The target is the DNA/RNA-binding protein Alba from Thermoplasma volcanium.

Target sequence: MAEENIIFVGKKPTMNYVLAVVTQFNNNANKIIIKARGKTISKAVDVAEITRHKFIPDAKYEEIRLDTETLQGERGSSNVSSIEITLSR

Starting antibody Fv, numbered sequentially along each chain: VH: EVQLVQSGAEVKKPGSSVKVSCKASGGTFSMSHISWVRQAPGQGLEWMGGIYIFFGIINYAQKFQGRVTITADESTSTAYMELSSLRSEDTAVYYCARGHILKFLVGFDSWGQGTLVTVSS VL: NFMLTQPHSVSESPGKTVTISCTRSSGSIGSNNVYWYQQRPGSAPTTVIYRNTNRPSGVPDRFSGSIDSSSNSASLTISGLKTEDEADYYCQSYDGSPIILVFGGGTKLTVL

Co-folded model of the target and the binder:
């Protein structure tokens, strides 16, 4: 089975993550979790919406979780917003 | 229902470049990925790289990274493959192959007729 | 990277059944879809199986695809062999991130 069907949205262009999500659905996944934090949260929403509207029209939002994560940096910790978007079909 | 028509055979000198075209008809070009696959005489199929048109994403096999350039022109529904610094071992039939991104995301539903490229001194 | 290994050649009599294997060297065969192509001499390949088990329109139902997780392999099975089935057969799969496609070495099927 593939690696838990989770896509972490980072610095790459939005379309790279859209293709990754669509690839998982095309490989028989029924549920995909899109994760992001901080400034990439809006990109994660774009990834989910483009996936639903252009590629997997029967995908639905099963769950959207918002939380706070603590990141460890060179000079201590900081808190950042996070999102988990679960798409299922 | 999608047809792929490639440009004609080429004879090239070592060190030169070749650019092969692949015109698609039928279907929606933007909802395609187009790959280039070569076959040397008596040998198997070898994937060179491909372009996901809607996504604007181009991937190359490591062996060809730096020598191959894949492009597409949506206005003419045509994909191109350019191979530079040609050597005699680049003599092969070059195919374009297409997949619709909804059912053939990582595979092919149509193949071009092939373009023979001969590299000889 | 991974490799897809196929037998170099197989042969069988008309009316019989042949199975062509495709073994993946690393990663799970079941995690990434497998495609099968037929190439007759002098012709471009054509697709006979997509996404492990599906036949494109126009491909006879005597062509079937399967996956065996225990041997980490895919198989193309052709029953009721006909002389026109004599061709080279290639399996193909991929790695993701980025998407890189890989063909098996090919299998020459002879129908005697």
């Amino acid at each position: 089975m593939a690696e838990e069907n989770i896509i972490f949205v980072g610095k790459k262009p939005t379309m790279n993550y859209v293709l990754a999500v669509v690839t998982q659905f095309n490989n028989n996944a029924n549920k995909i979790i899109i994760k992001a934090r901080g400034k990439t949260i809006s990109k994660a929403v774009d990834v989910a919406e483009i996936t639903r509207h252009k590629f997997i029209p029967d995908a639905k939002y099963e769950e959207i979780r918002l939380d706070t994560e603590t990141l460890q940096g060179e000079r201590g910790s900081s808190n950042v917003s996070s999102i988990e978007i679960t798409l299922s079909r | 229902e999608v047809q792929l028509v490639q440009s004609g055979a080429e004879v090239k000198k070592p060190g030169s470049s070749v650019k092969v075209s692949c015109k698609a008809s039928g279907g929606t070009f933007s909802m395609s990925h187009i790959s280039w696959v070569r076959q040397a005489p008596g040998q198997g199929l070898e994937w060179m790289g491909g372009i996901y048109i809607f996504f604007g994403i181009i991937n190359y096999a490591q062996k060809f990274q730096g020598r191959v350039t894949i492009t597409a022109d949506e206005s003419t529904s045509t994909a191109y493959m350019e191979l530079s610094s040609l050597r005699s071992e680049d003599t092969a039939v070059y195919y374009c192959a297409r997949g619709h991104i909804l059912k053939f995301l990582v595979g092919f539903d149509s193949w071009g007729q092939g373009t023979l490229v001969t590299v000889s001194s | 990277n991974f490799m897809l290994t196929q037998p170099h050649s197989v042969s069988e009599s008309p009316g019989k059944t042949v199975t062509i294997s495709c073994t993946r060297s690393s990663g799970s065969i079941g995690s990434n879809n497998v495609y099968w192509y037929q190439q007759r001499p002098g012709s471009a390949p054509t697709t006979v199986i997509y996404r492990n088990t599906n036949r494109p329109s126009g491909v006879p139902d005597r062509f079937s695809g399967s996956i065996d997780s225990s041997s980490n392999s895919a198989s193309l099975t052709i029953s009721g062999l006909k002389t026109e089935d004599e061709a080279d057969y290639y399996c193909q799969s991929y790695d993701g991130s980025p998407i890189i496609l890989v063909f098996g070495g090919g299998t020459k099927l002879t129908v005697l």

Every structure and every effect on binding described here is predicted by computation, not measured.

The first candidate carries heavy Ile57Phe in CDR-H2, and computed binding goes down sharply. The isoleucine rests against target Asn16 and Leu19, whereas with phenylalanine the complex cannot be modelled reliably. A rigid ring may be too bulky here. The starting design remains the baseline.

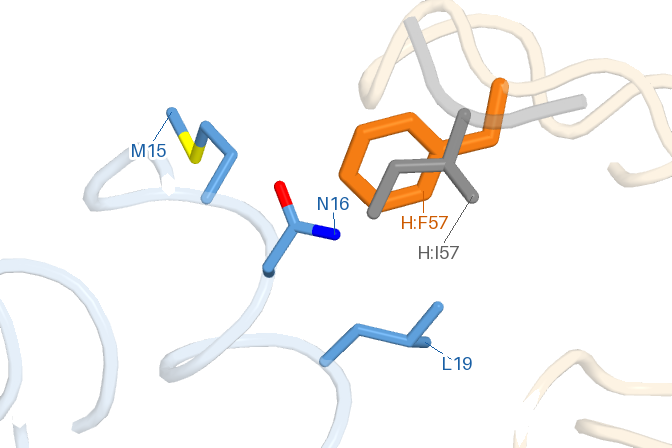
Heavy Ile57Phe, with the old side chain in gray, the new one in orange, and target Met15, Asn16 and Leu19 in blue. Each close-up shows one of several predicted models, with close polar atoms joined by dashes; the text counts only contacts that most of the models share.

With heavy Leu105Trp in CDR-H3, predicted binding is essentially unchanged. Tryptophan keeps the leucine's contacts with target Val22, Thr23 and Asn26 and also reaches Leu19, while the light chain gains hydrogen bonds. However, heavy Tyr52 and Ile57 lose their packing, so gains and losses may cancel. Leucine stays.

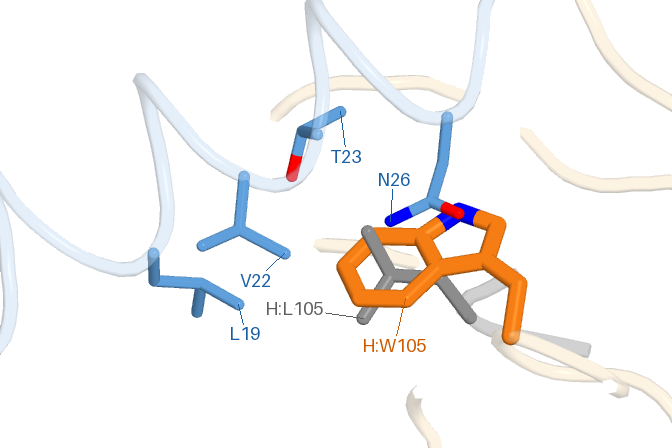
Heavy Leu105Trp beside target Leu19, Val22, Thr23 and Asn26.

Heavy Lys103Ser in CDR-H3 leaves predicted binding about the same and is not kept. Neither side chain has a lasting contact with the target, which may explain the tolerance, although heavy Met31 and light Tyr94 lose their packing.

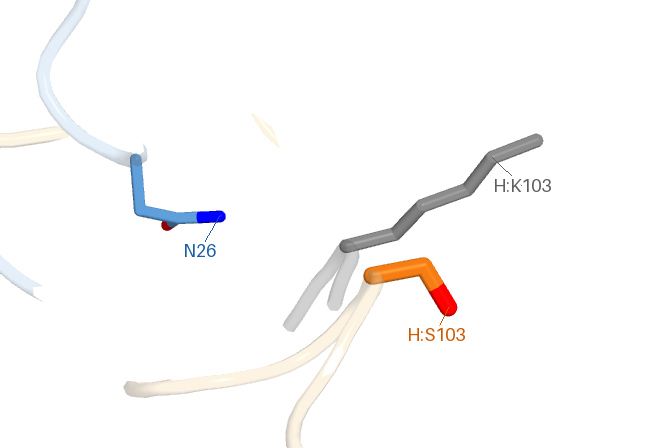
Heavy Lys103Ser near target Asn26.

The next candidate combines heavy Tyr52Phe + Ile101Val + Val106Ala, and the modelled interface improves. In CDR-H2, Phe52 sheds the tyrosine hydroxyl and still lies against target Leu19. In CDR-H3, Val101 gives up the isoleucine's contact with target Phe55 and only grazes Val22 and Asn26, while position 106 has no steady contact either way. Heavy Leu102, through its backbone, and light Asn33 gain hydrogen bonds to target Asn26, though some contacts with target Val22, Thr23 and Asn27 lapse. No single replacement can be credited, and all three enter the new baseline.

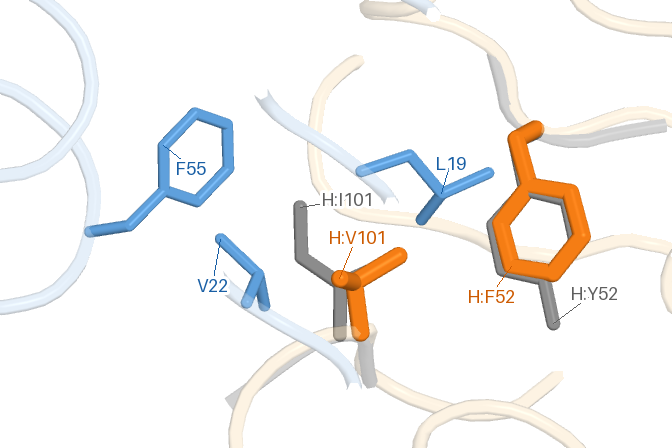
Heavy Tyr52Phe + Ile101Val with target Leu19, Val22 and Phe55.

For heavy Phe52His + light Tyr94Ser + light Leu101Ile, predicted binding is much weaker. In the baseline, heavy Phe52 touches target Leu19, light Tyr94 in CDR-L3 hydrogen-bonds to target Asn27, and light Leu101 has no steady partner. The candidate yields no trustworthy structure, and this result alone cannot separate the three effects.

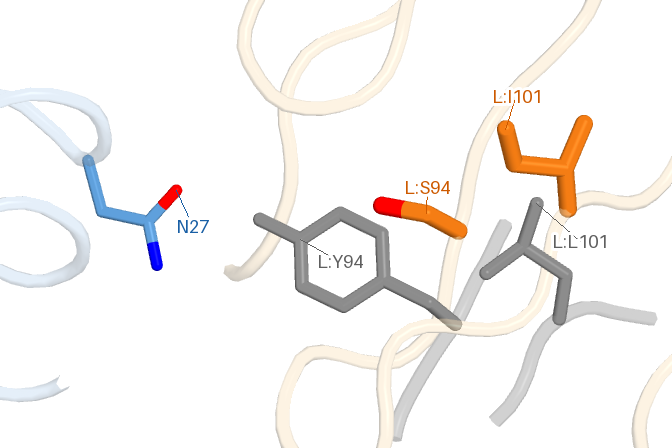
Light Tyr94Ser + Leu101Ile with target Asn27.

Heavy His33Tyr in CDR-H1 leaves computed binding roughly level. Neither ring engages the target consistently, so the extra size seems to offer nothing. Light Ile99 loses its contact with target Leu19, and the replacement is not adopted.

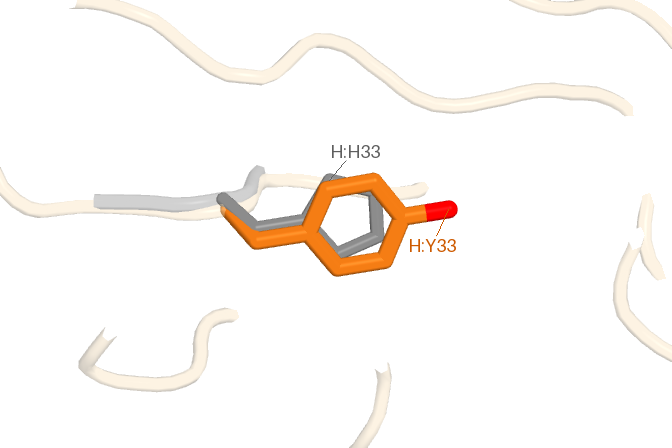
Heavy His33Tyr, with no target residue near enough to be drawn.

With heavy Phe55Trp in CDR-H2, the modelled interface deteriorates severely. The phenylalanine nestles among target Met15, Val18, Leu19 and Phe55, a wholly hydrophobic group. With tryptophan the antibody has no dependable placement, which suggests that this patch has room for a phenyl ring but not for the larger indole.

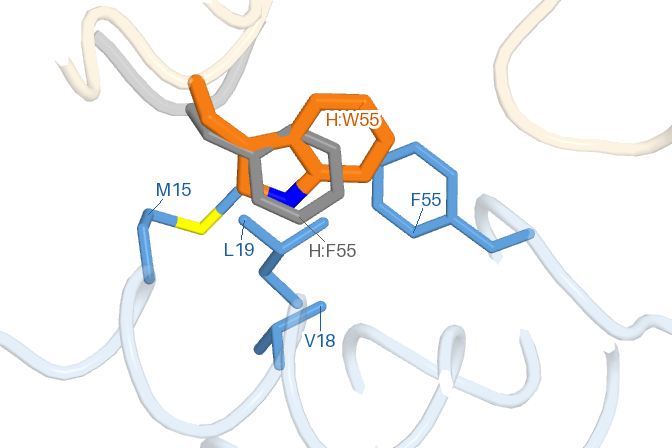
Heavy Phe55Trp among target Met15, Val18, Leu19 and Phe55.

Heavy Met31Arg in CDR-H1 reduces predicted binding. Like methionine, arginine lies against target Phe55, and it adds a hydrogen bond to the backbone of target Lys54. Placing a charge beside a hydrophobic patch may cost more than the new bond returns.

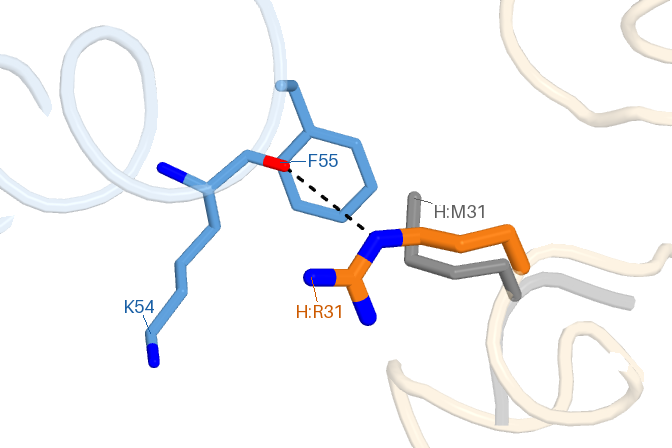
Heavy Met31Arg beside target Lys54 and Phe55.

When heavy Phe52His is tried alone, computed binding goes down steeply. Histidine only brushes target Leu19, where phenylalanine sits snugly. The hydrogen bonds from heavy Leu102 and light Asn33 to target Asn26 also vanish, although CDR-H3 finds other contacts. A smaller, polar ring appears to be a poor partner for leucine, and this replacement could be enough to explain the earlier triple that contains it.

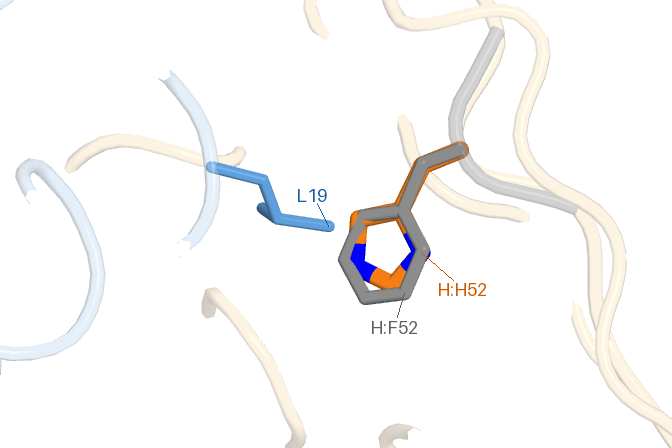
Heavy Phe52His next to target Leu19.

Light Ile99Tyr in CDR-L3 makes predicted binding weaker. Tyrosine retains the isoleucine's packing against target Leu19, extends to Thr23, and hydrogen-bonds to the Leu19 backbone and to Thr23. Contacts around target Asn26 and Asn27 rearrange, with heavy Leu102, heavy Leu105 and light Asn33 each losing an interaction with Asn26. The large ring may gain its contacts at its neighbours' expense.

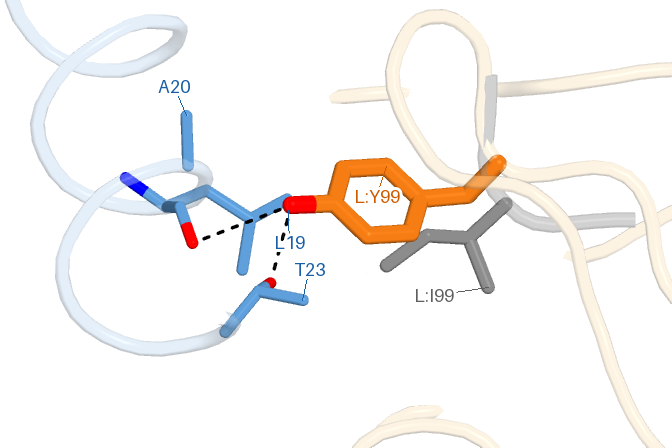
Light Ile99Tyr with target Leu19, Ala20 and Thr23.

With light Asn33Ser in CDR-L1, predicted binding is reduced. Asparagine hydrogen-bonds to both target Asn26 and Asn27, but serine holds only Asn27, probably because it is too short to span the pair. Heavy Leu105 also slips off target Asn26, and a new backbone bond from heavy Val101 apparently does not compensate.

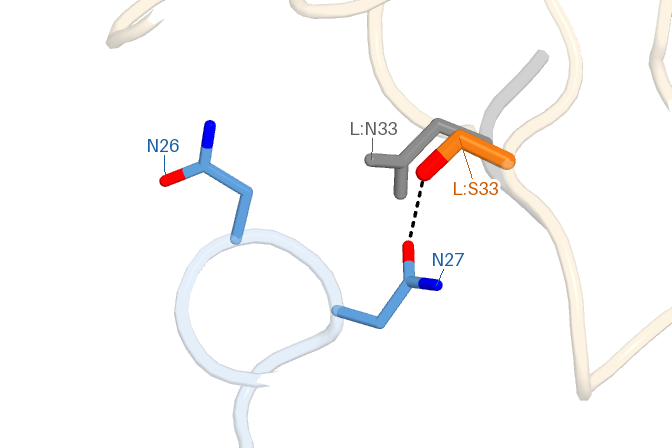
Light Asn33Ser facing target Asn26 and Asn27.

At the same position, light Asn33His leaves predicted binding about unchanged. Histidine lets go of target Asn27 but leans on Asn26 and hydrogen-bonds to its backbone and side chain. Set beside the serine result, this suggests that Asn26 is the more important partner for this position. The baseline keeps asparagine.

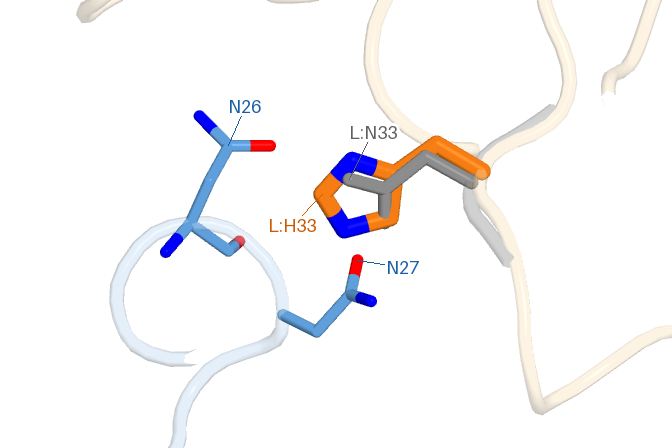
Light Asn33His facing target Asn26 and Asn27.

Heavy Leu105Tyr + light Tyr35Asn + light Tyr94Asp sends computed binding far down. In the baseline these positions respectively pack against target Thr23 and Asn26, skim Asn26, and hydrogen-bond to Asn27. No reliable arrangement emerges for the candidate, so its contacts cannot show whether the added bulk, the lost rings or the new charge is responsible.

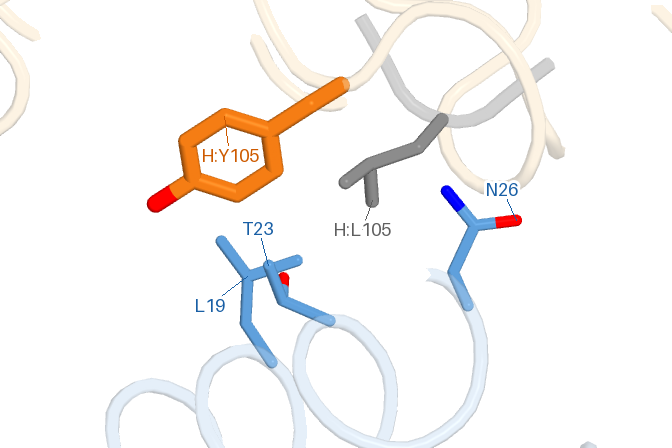
Heavy Leu105Tyr with target Leu19, Thr23 and Asn26.

With heavy His33Tyr + heavy Ala106Lys + light Leu101Ile, predicted binding is greatly reduced. None of the original residues touches the target steadily and the new complex is too uncertain to read, so contacts do not explain the loss. Because heavy His33Tyr is neutral alone, suspicion falls on the long, charged lysine, the light-chain replacement or the combination.

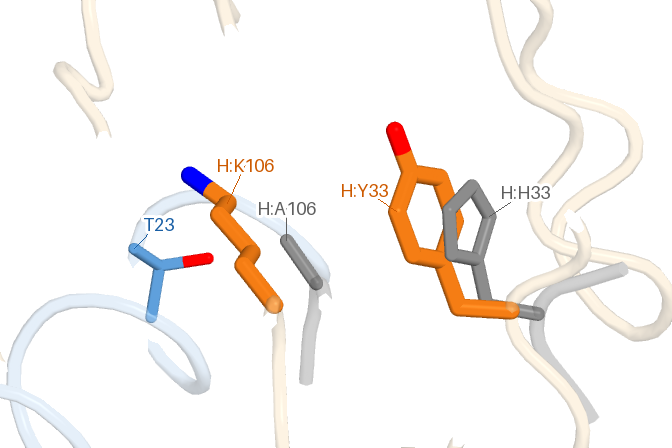
Heavy His33Tyr + Ala106Lys with target Thr23.

Heavy Leu105Gly probably weakens predicted binding. Leucine covers target Thr23 and Asn26, whereas glycine, having no side chain, scarcely reaches Asn26. Light Tyr94 also trades its hydrogen bond to target Asn27 for packing against Thr23. Since tryptophan is tolerated at heavy 105, the position seems to benefit from some nonpolar bulk.

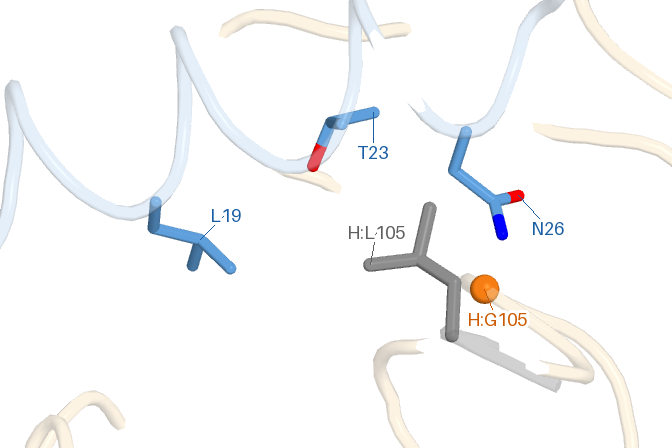
Heavy Leu105Gly near target Leu19, Thr23 and Asn26.

Under light Ile99Lys, the modelled interface deteriorates. Isoleucine contacts target Leu19, but lysine finds no stable partner, plausibly because its charge is ill suited to that nonpolar surface. Neighbouring light Ser97 and Pro98 pick up contacts, while light Ser31 loses its backbone hydrogen bond to target Asn27.

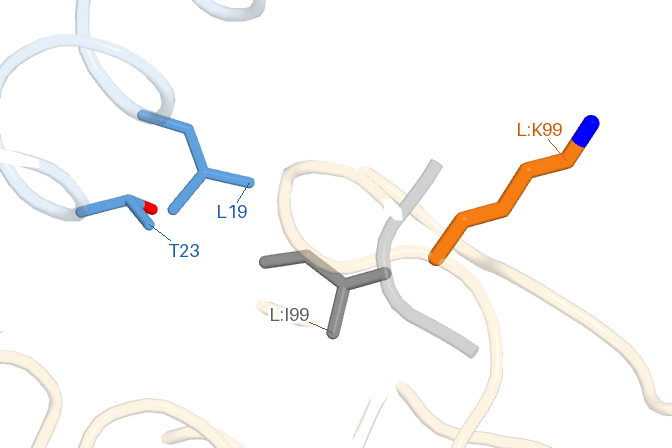
Light Ile99Lys near target Leu19 and Thr23.

Light Ile99Pro makes predicted binding slightly stronger. Proline touches target Leu19 more faintly than isoleucine does, but light Ser97 now settles against target Ala20. Proline restricts the backbone and may shape CDR-L3 favorably, without the bulk of tyrosine or the charge of lysine. This candidate becomes the baseline.

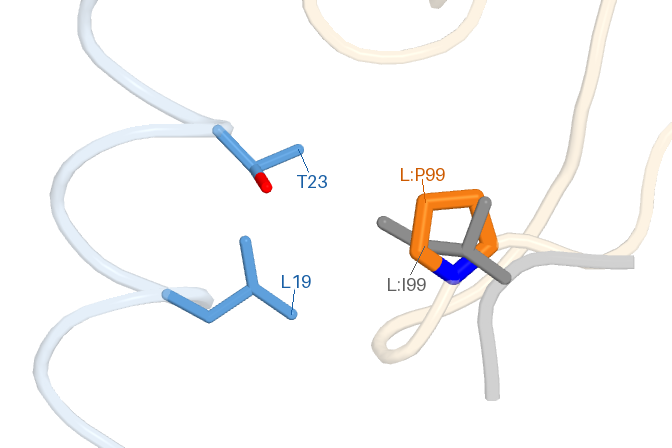
Light Ile99Pro near target Leu19 and Thr23.

With light Tyr94Phe, computed binding goes up. Removing the hydroxyl ends the hydrogen bond to target Asn27, and the ring rests on target Thr23 instead. Light Asn33 meanwhile gains a backbone hydrogen bond to Asn27. The ring may be more useful as a packing surface, with CDR-L1 satisfying the target's amide. The replacement is kept.

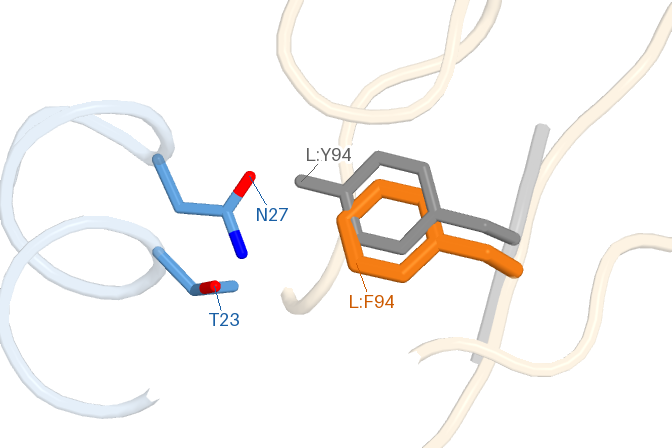
Light Tyr94Phe with target Thr23 and Asn27.

The best design overall therefore carries heavy Tyr52Phe + Ile101Val + Val106Ala and light Tyr94Phe + Ile99Pro. Its predicted binding is far stronger than that of the starting design, and its interface is modelled with moderate confidence.

Final sequence: VH: EVQLVQSGAEVKKPGSSVKVSCKASGGTFSMSHISWVRQAPGQGLEWMGGIFIFFGIINYAQKFQGRVTITADESTSTAYMELSSLRSEDTAVYYCARGHVLKFLAGFDSWGQGTLVTVSS VL: NFMLTQPHSVSESPGKTVTISCTRSSGSIGSNNVYWYQQRPGSAPTTVIYRNTNRPSGVPDRFSGSIDSSSNSASLTISGLKTEDEADYYCQSFDGSPPILVFGGGTKLTVL

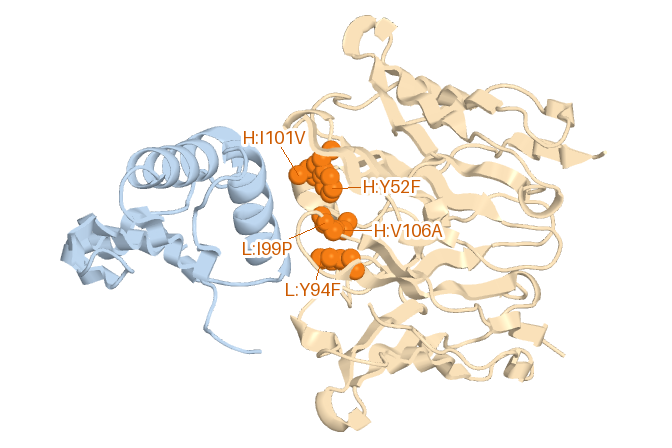
The whole final complex, with the target in pale blue, the antibody in pale orange, and the side chains that differ from the start as orange spheres.

Against the hydrophobic patch of target Met15, Val18, Leu19 and Phe55, the predictions favor nonpolar side chains of closely fitting size. Heavy Phe52, Phe54, Phe55 and Ile57 carry this part of the interface, with heavy Met31 and Leu102 also meeting target Phe55. Further along the helix, heavy Leu105 supplies bulk over target Val22, Thr23 and Asn26, and light Phe94 lays a plain aromatic ring on Thr23. A compact, uncharged residue suits light 99, with proline slightly ahead.

At target Asn26, Asn27 and Asn28, the predictions favor hydrogen-bonding partners. These come from the backbones of heavy Leu102 and light Ser31 and from light Asn32, Asn33 and Arg51, and light 33 appears to need a polar side chain long enough to reach Asn26.

The predictions disfavor larger rings at heavy 55 and 57, histidine at heavy 52, arginine at heavy 31, serine at light 33, tyrosine or lysine at light 99, and probably glycine at heavy 105. An extra hydrogen bond is not enough to justify a replacement, since the models favor keeping the nonpolar fit and the bonds to the target's asparagines intact together.